The binder covers a largely hydrophobic face formed by the β-strands of a putative iron-only hydrogenase system regulator from Bacillota, together with a loop bearing tyrosine and arginine side chains. All structures and binding outcomes described here are computed, not measured.

Target sequence: MENKIAILSIVVNQKTAENIDQLNSLLHDYQDMIVGRMGIPYRERKVSLIAVIVDGLEDDINSLSGKLGMVPNVTVKTSYANTKDDR

Starting design, a 65-residue minibinder: MSPVLRELARALVKLVMDFPGISKDEAFDLLREMKEEGVPGEVELGDGSPPPPLYDIIEEYRESQ

Here is the predicted structure of the unmutated complex.
Amino acid sequence: MENKIAILSIVVNQKTAENIDQLNSLLHDYQDMIVGRMGIPYRERKVSLIAVIVDGLEDDINSLSGKLGMVPNVTVKTSYANTKDDR
Amino acid sequence: MSPVLRELARALVKLVMDFPGISKDEAFDLLREMKEEGVPGEVELGDGSPPPPLYDIIEEYRESQ
Repeated sequence: MENKIAILSIVVNQKTAENIDQLNSLLHDYQDMIVGRMGIPYRERKVSLIAVIVDGLEDDINSLSGKLGMVPNVTVKTSYANTKDDR
Repeated sequence: MSPVLRELARALVKLVMDFPGISKDEAFDLLREMKEEGVPGEVELGDGSPPPPLYDIIEEYRESQ
């Protein structure tokens, strides 16, 4: 059993108070495995582009990724570091 | 900069540069704003200048296109 390091690439395609609150609540729930995050507000299109580094169990990373992807208008891609180009 | 933080920066640069309909000038300006979301340790974005490793990653992406 070992921790994995991954990058979550998150796009919020139409920002609303509701989907931002859901997004932030999920990130808070998993904050113990979040190493850092970077975000860019694309205000002209009401979009946020967010990247998050996580360090945790693969099951927990996949759980966070899946829950984020269920938020309306949010898409998530998970990229595992240290893998030989696997997804 | 750690290898993990460098991979994060590459992912975000790609997200911005590949965003549908974005101009290169607008993409570059957005990337400079990434300093607003602190990363514990090394990466802070917010005043319009990418950190030195991020600048190298942006140029690497531009040259690969």

From the binder's first helix, Leu8 and Leu12 rest on a patch around target Met38 and Ala51, while Leu15, Val16 and Phe19 extend the contact toward the loop. From the second helix, Glu26, Leu30 and Met34 meet the area around target Ile40 and Tyr42. Every swap is made in the binder, and each trial is compared with the baseline, meaning the best design so far.

## Trial 1: Positions 12 and 40

Q: What does Leu12→Met + Pro40→Tyr do to the starting design?

A: The variant is predicted to bind more weakly. Binder Leu12 sits among target Met38, Ile40, Leu49, Ile50 and Ala51, whereas binder Pro40 lies in a loop without a lasting contact. Flexible methionine may fill leucine's place less well, but the variant cannot be placed reliably, and neither swap is isolated.

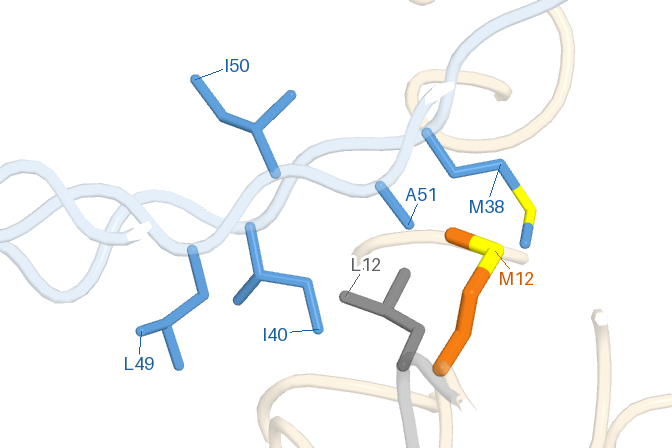
Leu12→Met beside target Met38, Ile40 and Leu49, with the old side chain gray, the new one orange and target residues blue. Throughout, dashed lines are the polar contacts of just the one model drawn; a bond that most other predictions lack is treated as absent in the text.

## Trial 2: Position 8

Q: How does an aromatic ring fare in the first helix, with Leu8→Phe?

A: It scores below the baseline. The leucine lies against target Met38, Ala51, Val52 and Ile53. Phenylalanine's position is uncertain, but since both residues are hydrophobic, its size or flat shape is the likely difficulty.

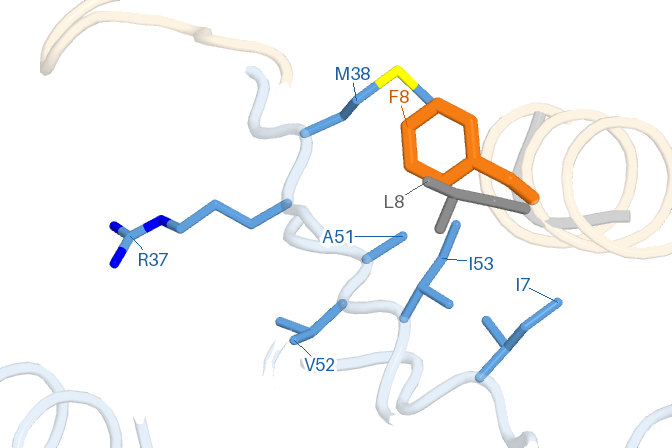
Leu8→Phe with target Met38, Ala51, Val52 and Ile53.

## Trial 3: Position 30

Q: What about the same exchange in the second helix, Leu30→Phe?

A: Predicted affinity falls. Binder Leu30 touches target Ile40 and Tyr42. A ring could in principle stack on the tyrosine, but no dependable structure emerges to show this, and the smaller leucine may simply fit better.

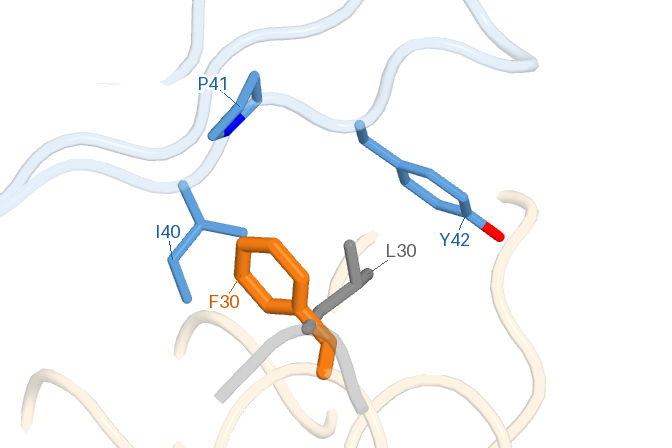
Leu30→Phe near target Ile40, Pro41 and Tyr42.

## Trial 4: Positions 22 and 33

Q: What follows from shortening two side chains, with Ile22→Val + Glu33→Asn?

A: The pair is computed to be unfavorable. Binder Ile22 reaches from a loop to target Tyr42, while binder Glu33 has no consistent partner. Valine might fall short of the tyrosine, although the new contacts are unknown and either swap could be responsible.

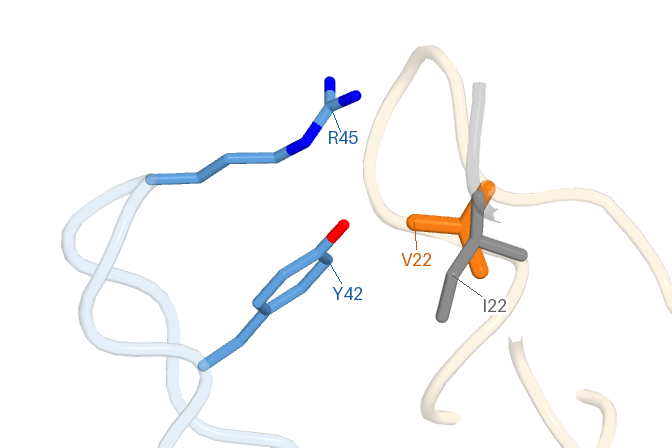
Ile22→Val near target Tyr42 and Arg45.

## Trial 5: Positions 11 and 15

Q: And from enlarging two, with Ala11→Leu + Leu15→Tyr?

A: This design is expected to be a weaker binder. Binder Ala11 grazes target Ile7 and Ser9, and binder Leu15, a helical turn along, rests on that serine. The added bulk may hold the helix off the sheet, though there is no trustworthy arrangement against which to check this.

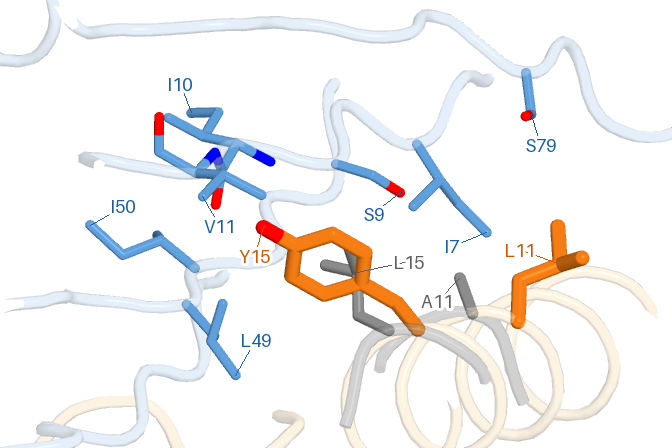
Ala11→Leu + Leu15→Tyr facing target Ile7, Ser9, Val11 and Leu49.

## Trial 6: Position 31

Q: How does the edge of the interface respond to a polar side chain, Leu31→Gln?

A: The variant scores below the baseline. Binder Leu31 only brushes target Ile40, and the glutamine cannot be located with confidence, so contacts explain little. Perhaps the leucine helps hold the binder's own helices together.

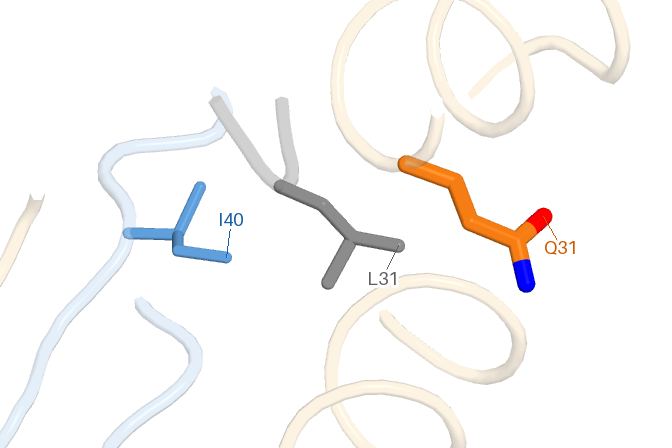
Leu31→Gln beside target Ile40.

## Trial 7: Position 42

Q: What happens when Glu42→Asp shortens an acidic side chain in the binder's strand?

A: Predicted affinity rises, and this design becomes the baseline. The glutamate has no stable contact, whereas aspartate lightly touches target Ile34, Val35 and Gly36. Elsewhere, binder Glu33 gains a salt bridge to target Arg43, and binder Met34 and Val39 meet target Met38 and Arg37, respectively. Binder Val43 loses its contact with that methionine. The benefit plausibly comes from these wider adjustments more than from aspartate's own faint contacts.

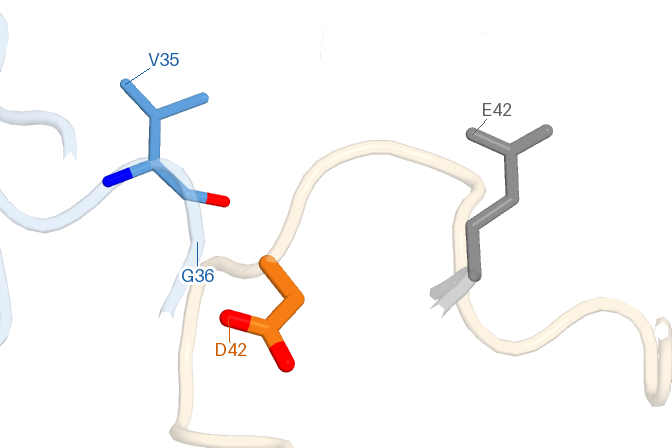
Glu42→Asp beside target Val35 and Gly36.

## Trial 8: Position 12

Q: What is the effect of a charge in the first helix, Leu12→Glu?

A: The variant is predicted to bind far more weakly. In this baseline the leucine contacts two target strands, from Met38 to Ile40 and from Leu49 to Ala51. No clear binding mode emerges for glutamate. Burying it here would probably strip water from its carboxylate without offering a positive partner.

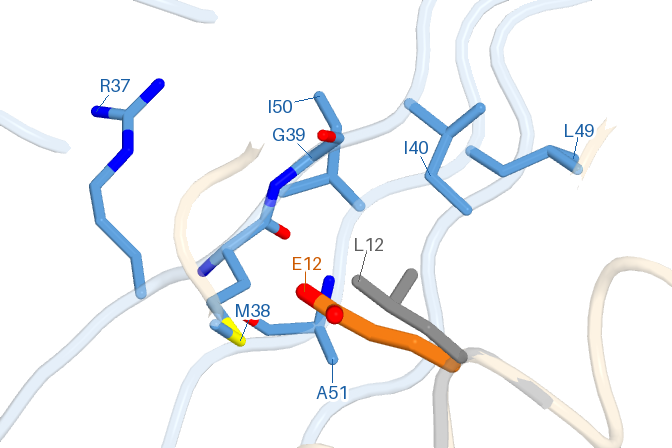
Leu12→Glu among target Met38, Ile40, Leu49 and Ala51.

## Trial 9: Positions 8 and 11

Q: What if one side chain grows while its neighbor shrinks, in Leu8→Phe + Ala11→Gly?

A: The pair scores far below the baseline. Binder Leu8 spans target Gly36 to Met38 and Ala51 to Ile53, while binder Ala11 skims target Ile7, Ser9 and Ala51. The new contacts are unresolved. Glycine may loosen the helix on top of a poor ring fit, but the baseline has changed since trial 2, so its share cannot be separated.

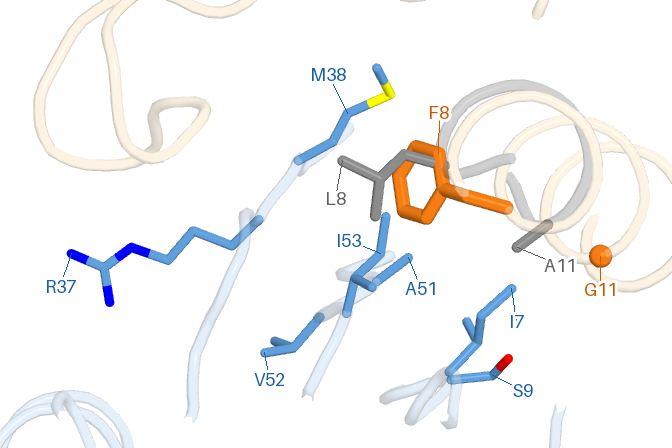
Leu8→Phe + Ala11→Gly with target Ile7, Met38, Ala51 and Ile53.

## Trial 10: Position 12

Q: How does a larger hydrophobic residue compare, with Leu12→Phe?

A: It is computed to be strongly unfavorable. Leucine nestles between target Met38, Ile40 and Leu49, whereas the phenylalanine variant has no well-defined placement. This site appears to select for size and shape as well as nonpolar character.

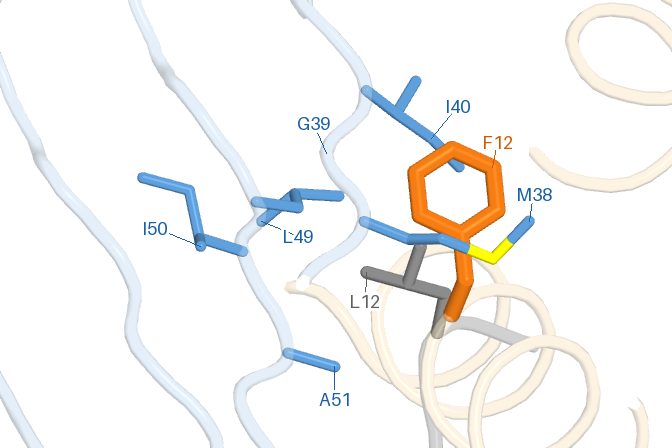
Leu12→Phe among target Met38, Ile40, Leu49 and Ala51.

## Trial 11: Position 19

Q: What comes of trading a ring for a flexible chain, Phe19→Met?

A: Predicted affinity falls steeply. Binder Phe19 lies against target Tyr42, Arg45, Val47 and Leu49, where the loop meets the sheet. Methionine's contacts remain uncertain, but it probably cannot offer these residues the same broad, rigid surface.

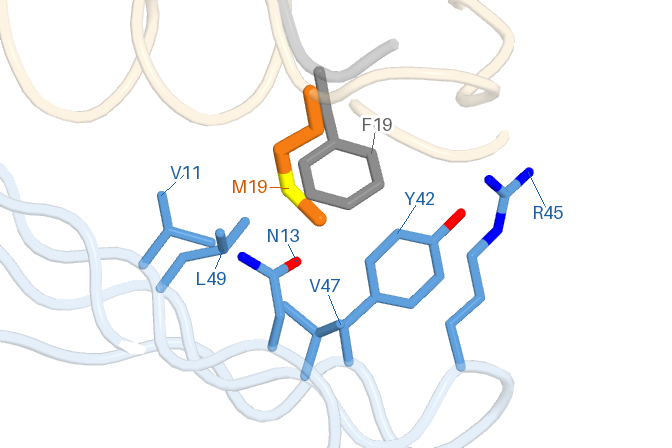
Phe19→Met with target Tyr42, Arg45, Val47 and Leu49.

## Trial 12: Position 15

Q: What does the isomer swap Leu15→Ile do?

A: The design is expected to be a much weaker binder. Leucine's contact with target Ser9 hardly explains so large an effect, and the variant yields no reliable complex. Isoleucine branches closer to the backbone, which may alter the packing and suit the helix less well.

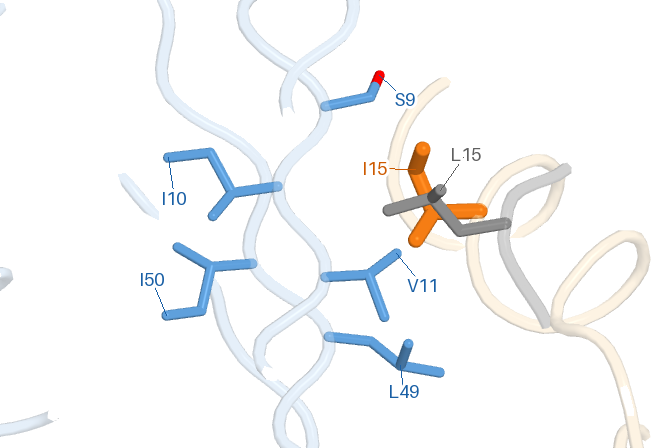
Leu15→Ile near target Ser9, Val11 and Leu49.

## Trial 13: Positions 12 and 26

Q: Where does Leu12→Ile + Glu26→Trp land?

A: It scores far below the baseline. Binder Glu26 touches and hydrogen-bonds to target Tyr42, but also lies near the like charge of target Glu44. Tryptophan would remove that repulsion and probably the bond too, while isoleucine would reshape the central contact with target Met38 and Leu49. The variant's geometry is unsettled, and the loss could come from either swap.

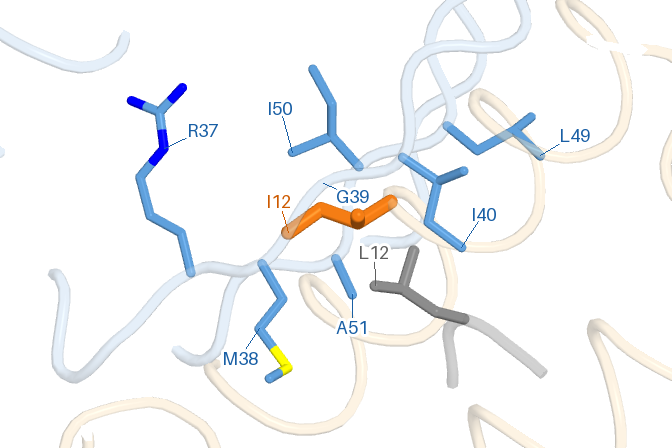
Leu12→Ile among target Met38, Ile40, Leu49 and Ala51.

## Trial 14: Positions 34 and 40

Q: What happens when Met34→Arg + Pro40→Glu introduces two charges?

A: The design is predicted to bind far more tightly and becomes the baseline, with Asp42 retained. Before the swaps, binder Met34 contacts target Met38 and Ile40, and binder Pro40 contacts target Gln31. The new arginine only skims target Pro41, Tyr42 and Arg43, and the glutamate just reaches that proline.

The binder as a whole shifts, however. Its Leu15 gains target Leu49 and Ile50, and its Phe19 gains target Val11. Meanwhile its Leu5 leaves target Met38, and its Leu12 leaves target Gly39 and Ile50. The improvement may come from this reseating of the first helix, and neither swap can be credited alone.

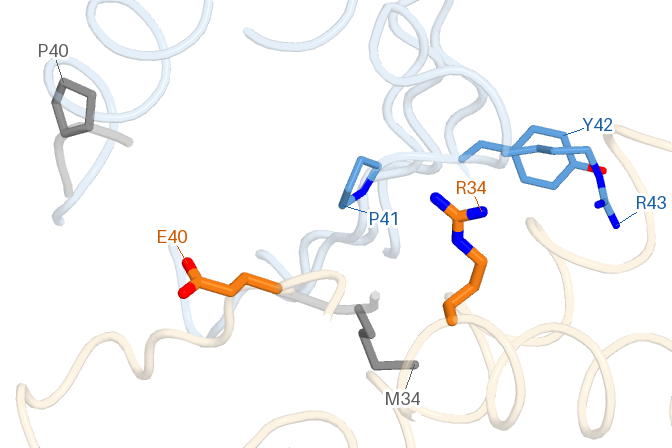
Met34→Arg + Pro40→Glu near target Pro41, Tyr42 and Arg43.

## Trial 15: Position 39

Q: What does one more carbon in a binder loop do, with Val39→Ile?

A: Predicted affinity is essentially unchanged, and the baseline keeps valine. Both side chains rest on target Pro41, so the extra carbon seems to find nothing new to touch.

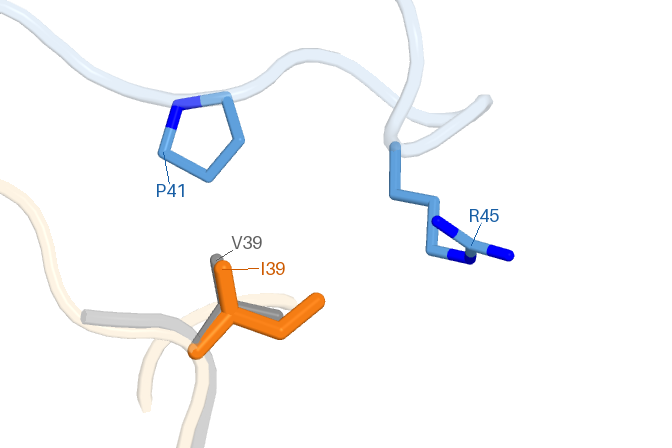
Val39→Ile with target Pro41 and Arg45.

## Trial 16: Position 11

Q: And what does one added hydroxyl do, with Ala11→Ser?

A: It is computed to be highly unfavorable. Serine touches target Ile7 as alanine does, but the binder moves. Its Ala9, Val16 and Ile22 pick up contacts, while its Asp42 and Glu44 lose backbone hydrogen bonds to target Gly39 and Arg37, and its Val43 leaves target Met38. A polar group against isoleucine may favor a different seating, at the expense of strand pairing.

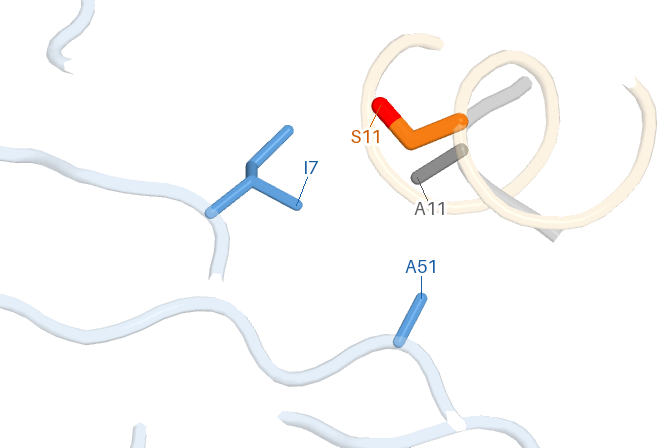
Ala11→Ser beside target Ile7 and Ala51.

## Trial 17: Positions 9 and 34

Q: How do the basic side chains of Ala9→Arg + Arg34→Lys fare?

A: The variant is predicted to bind much more weakly. Binder Ala9 lightly touches target Met38, and binder Arg34 grazes target Pro41 to Arg43, but neither replacement holds a contact. As the binder shifts, it gains contacts with target Ala51, Arg45 and Tyr42, while its Leu12, Phe19 and Val39 part from target Leu49, Val11 and Pro41, respectively. This repacking may be the cost, whichever swap drives it.

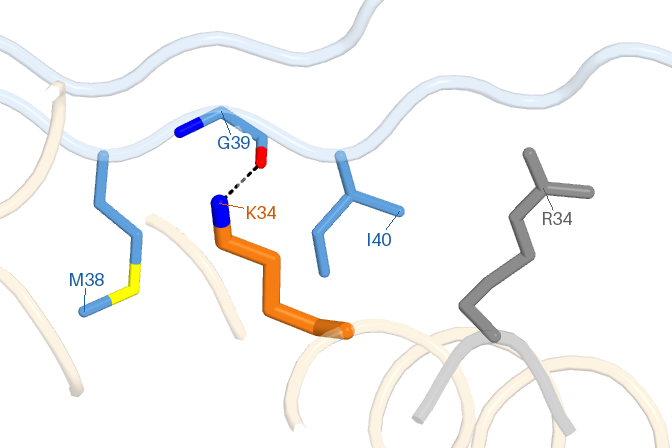
Arg34→Lys with target Met38, Gly39 and Ile40.

## Trial 18: Positions 12 and 33

Q: What results from combining a ring with a charge reversal, Leu12→Phe + Glu33→Arg?

A: Predicted affinity falls sharply. Phenylalanine keeps leucine's contacts with target Met38 and Ile40, but exchanges target Leu49 for Gly39 and Ala51. Arginine forms a salt bridge with target Glu44, where the glutamate has no regular partner. The binder moves and makes other new contacts, yet its Phe19 loses target Val11, and its strand loses the backbone bonds to target Gly39 and Arg37. Trial 10 makes the ring a likely contributor, and the new salt bridge apparently does not offset the losses.

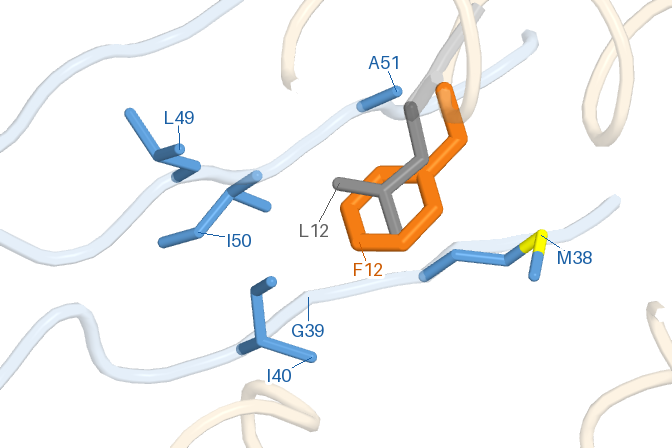
Leu12→Phe among target Met38, Gly39, Ile40 and Ala51.

## What the target wants

The best design overall comes from trial 14. It carries Met34→Arg + Pro40→Glu + Glu42→Asp and is expected to be a far stronger binder than the starting design.

Final sequence: MSPVLRELARALVKLVMDFPGISKDEAFDLLRERKEEGVEGDVELGDGSPPPPLYDIIEEYRESQ

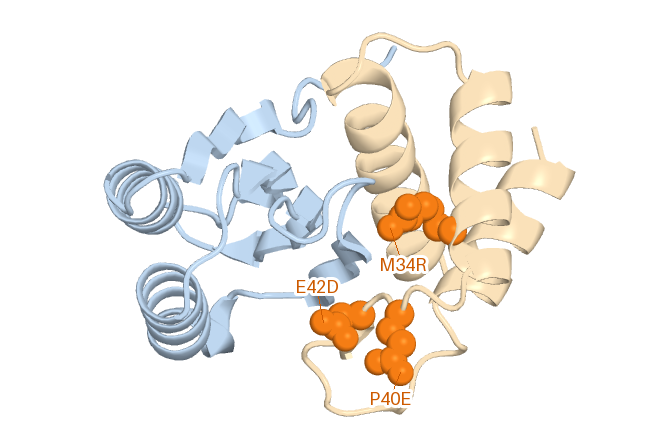
The final complex, with the target pale blue, the binder pale orange and side chains that differ from the start as orange spheres.

The predictions favor a helix whose hydrophobic face closely matches the target's sheet. That means leucine at binder positions 8 and 12 around target Met38, leucine at 15 over target Ser9 and Leu49, and alanine at 11 against target Ile7. Phenylalanine at 19 reaches target Val11, Tyr42, Val47 and Leu49, and leucine at 30 also rests on that tyrosine.

They also favor a strand paired with the target's. The backbones of binder Asp42, Glu44 and Gly46 hydrogen-bond to target Gly39, Arg37 and Val35, while binder Val43, Leu54 and Ile57 gather around target Met38. The predicted gains come from side chains at the margin, aspartate at 42 and the combination of arginine at 34 with glutamate at 40, which seem to act by changing how the rest of the binder sits.

The predictions argue against rings at binder positions 8, 12 and 30, a negative charge at 12, isoleucine at 15, methionine at 19, and polar swaps at 11 and 31. They also disfavor arrangements that add side-chain contacts while giving up the backbone pairing.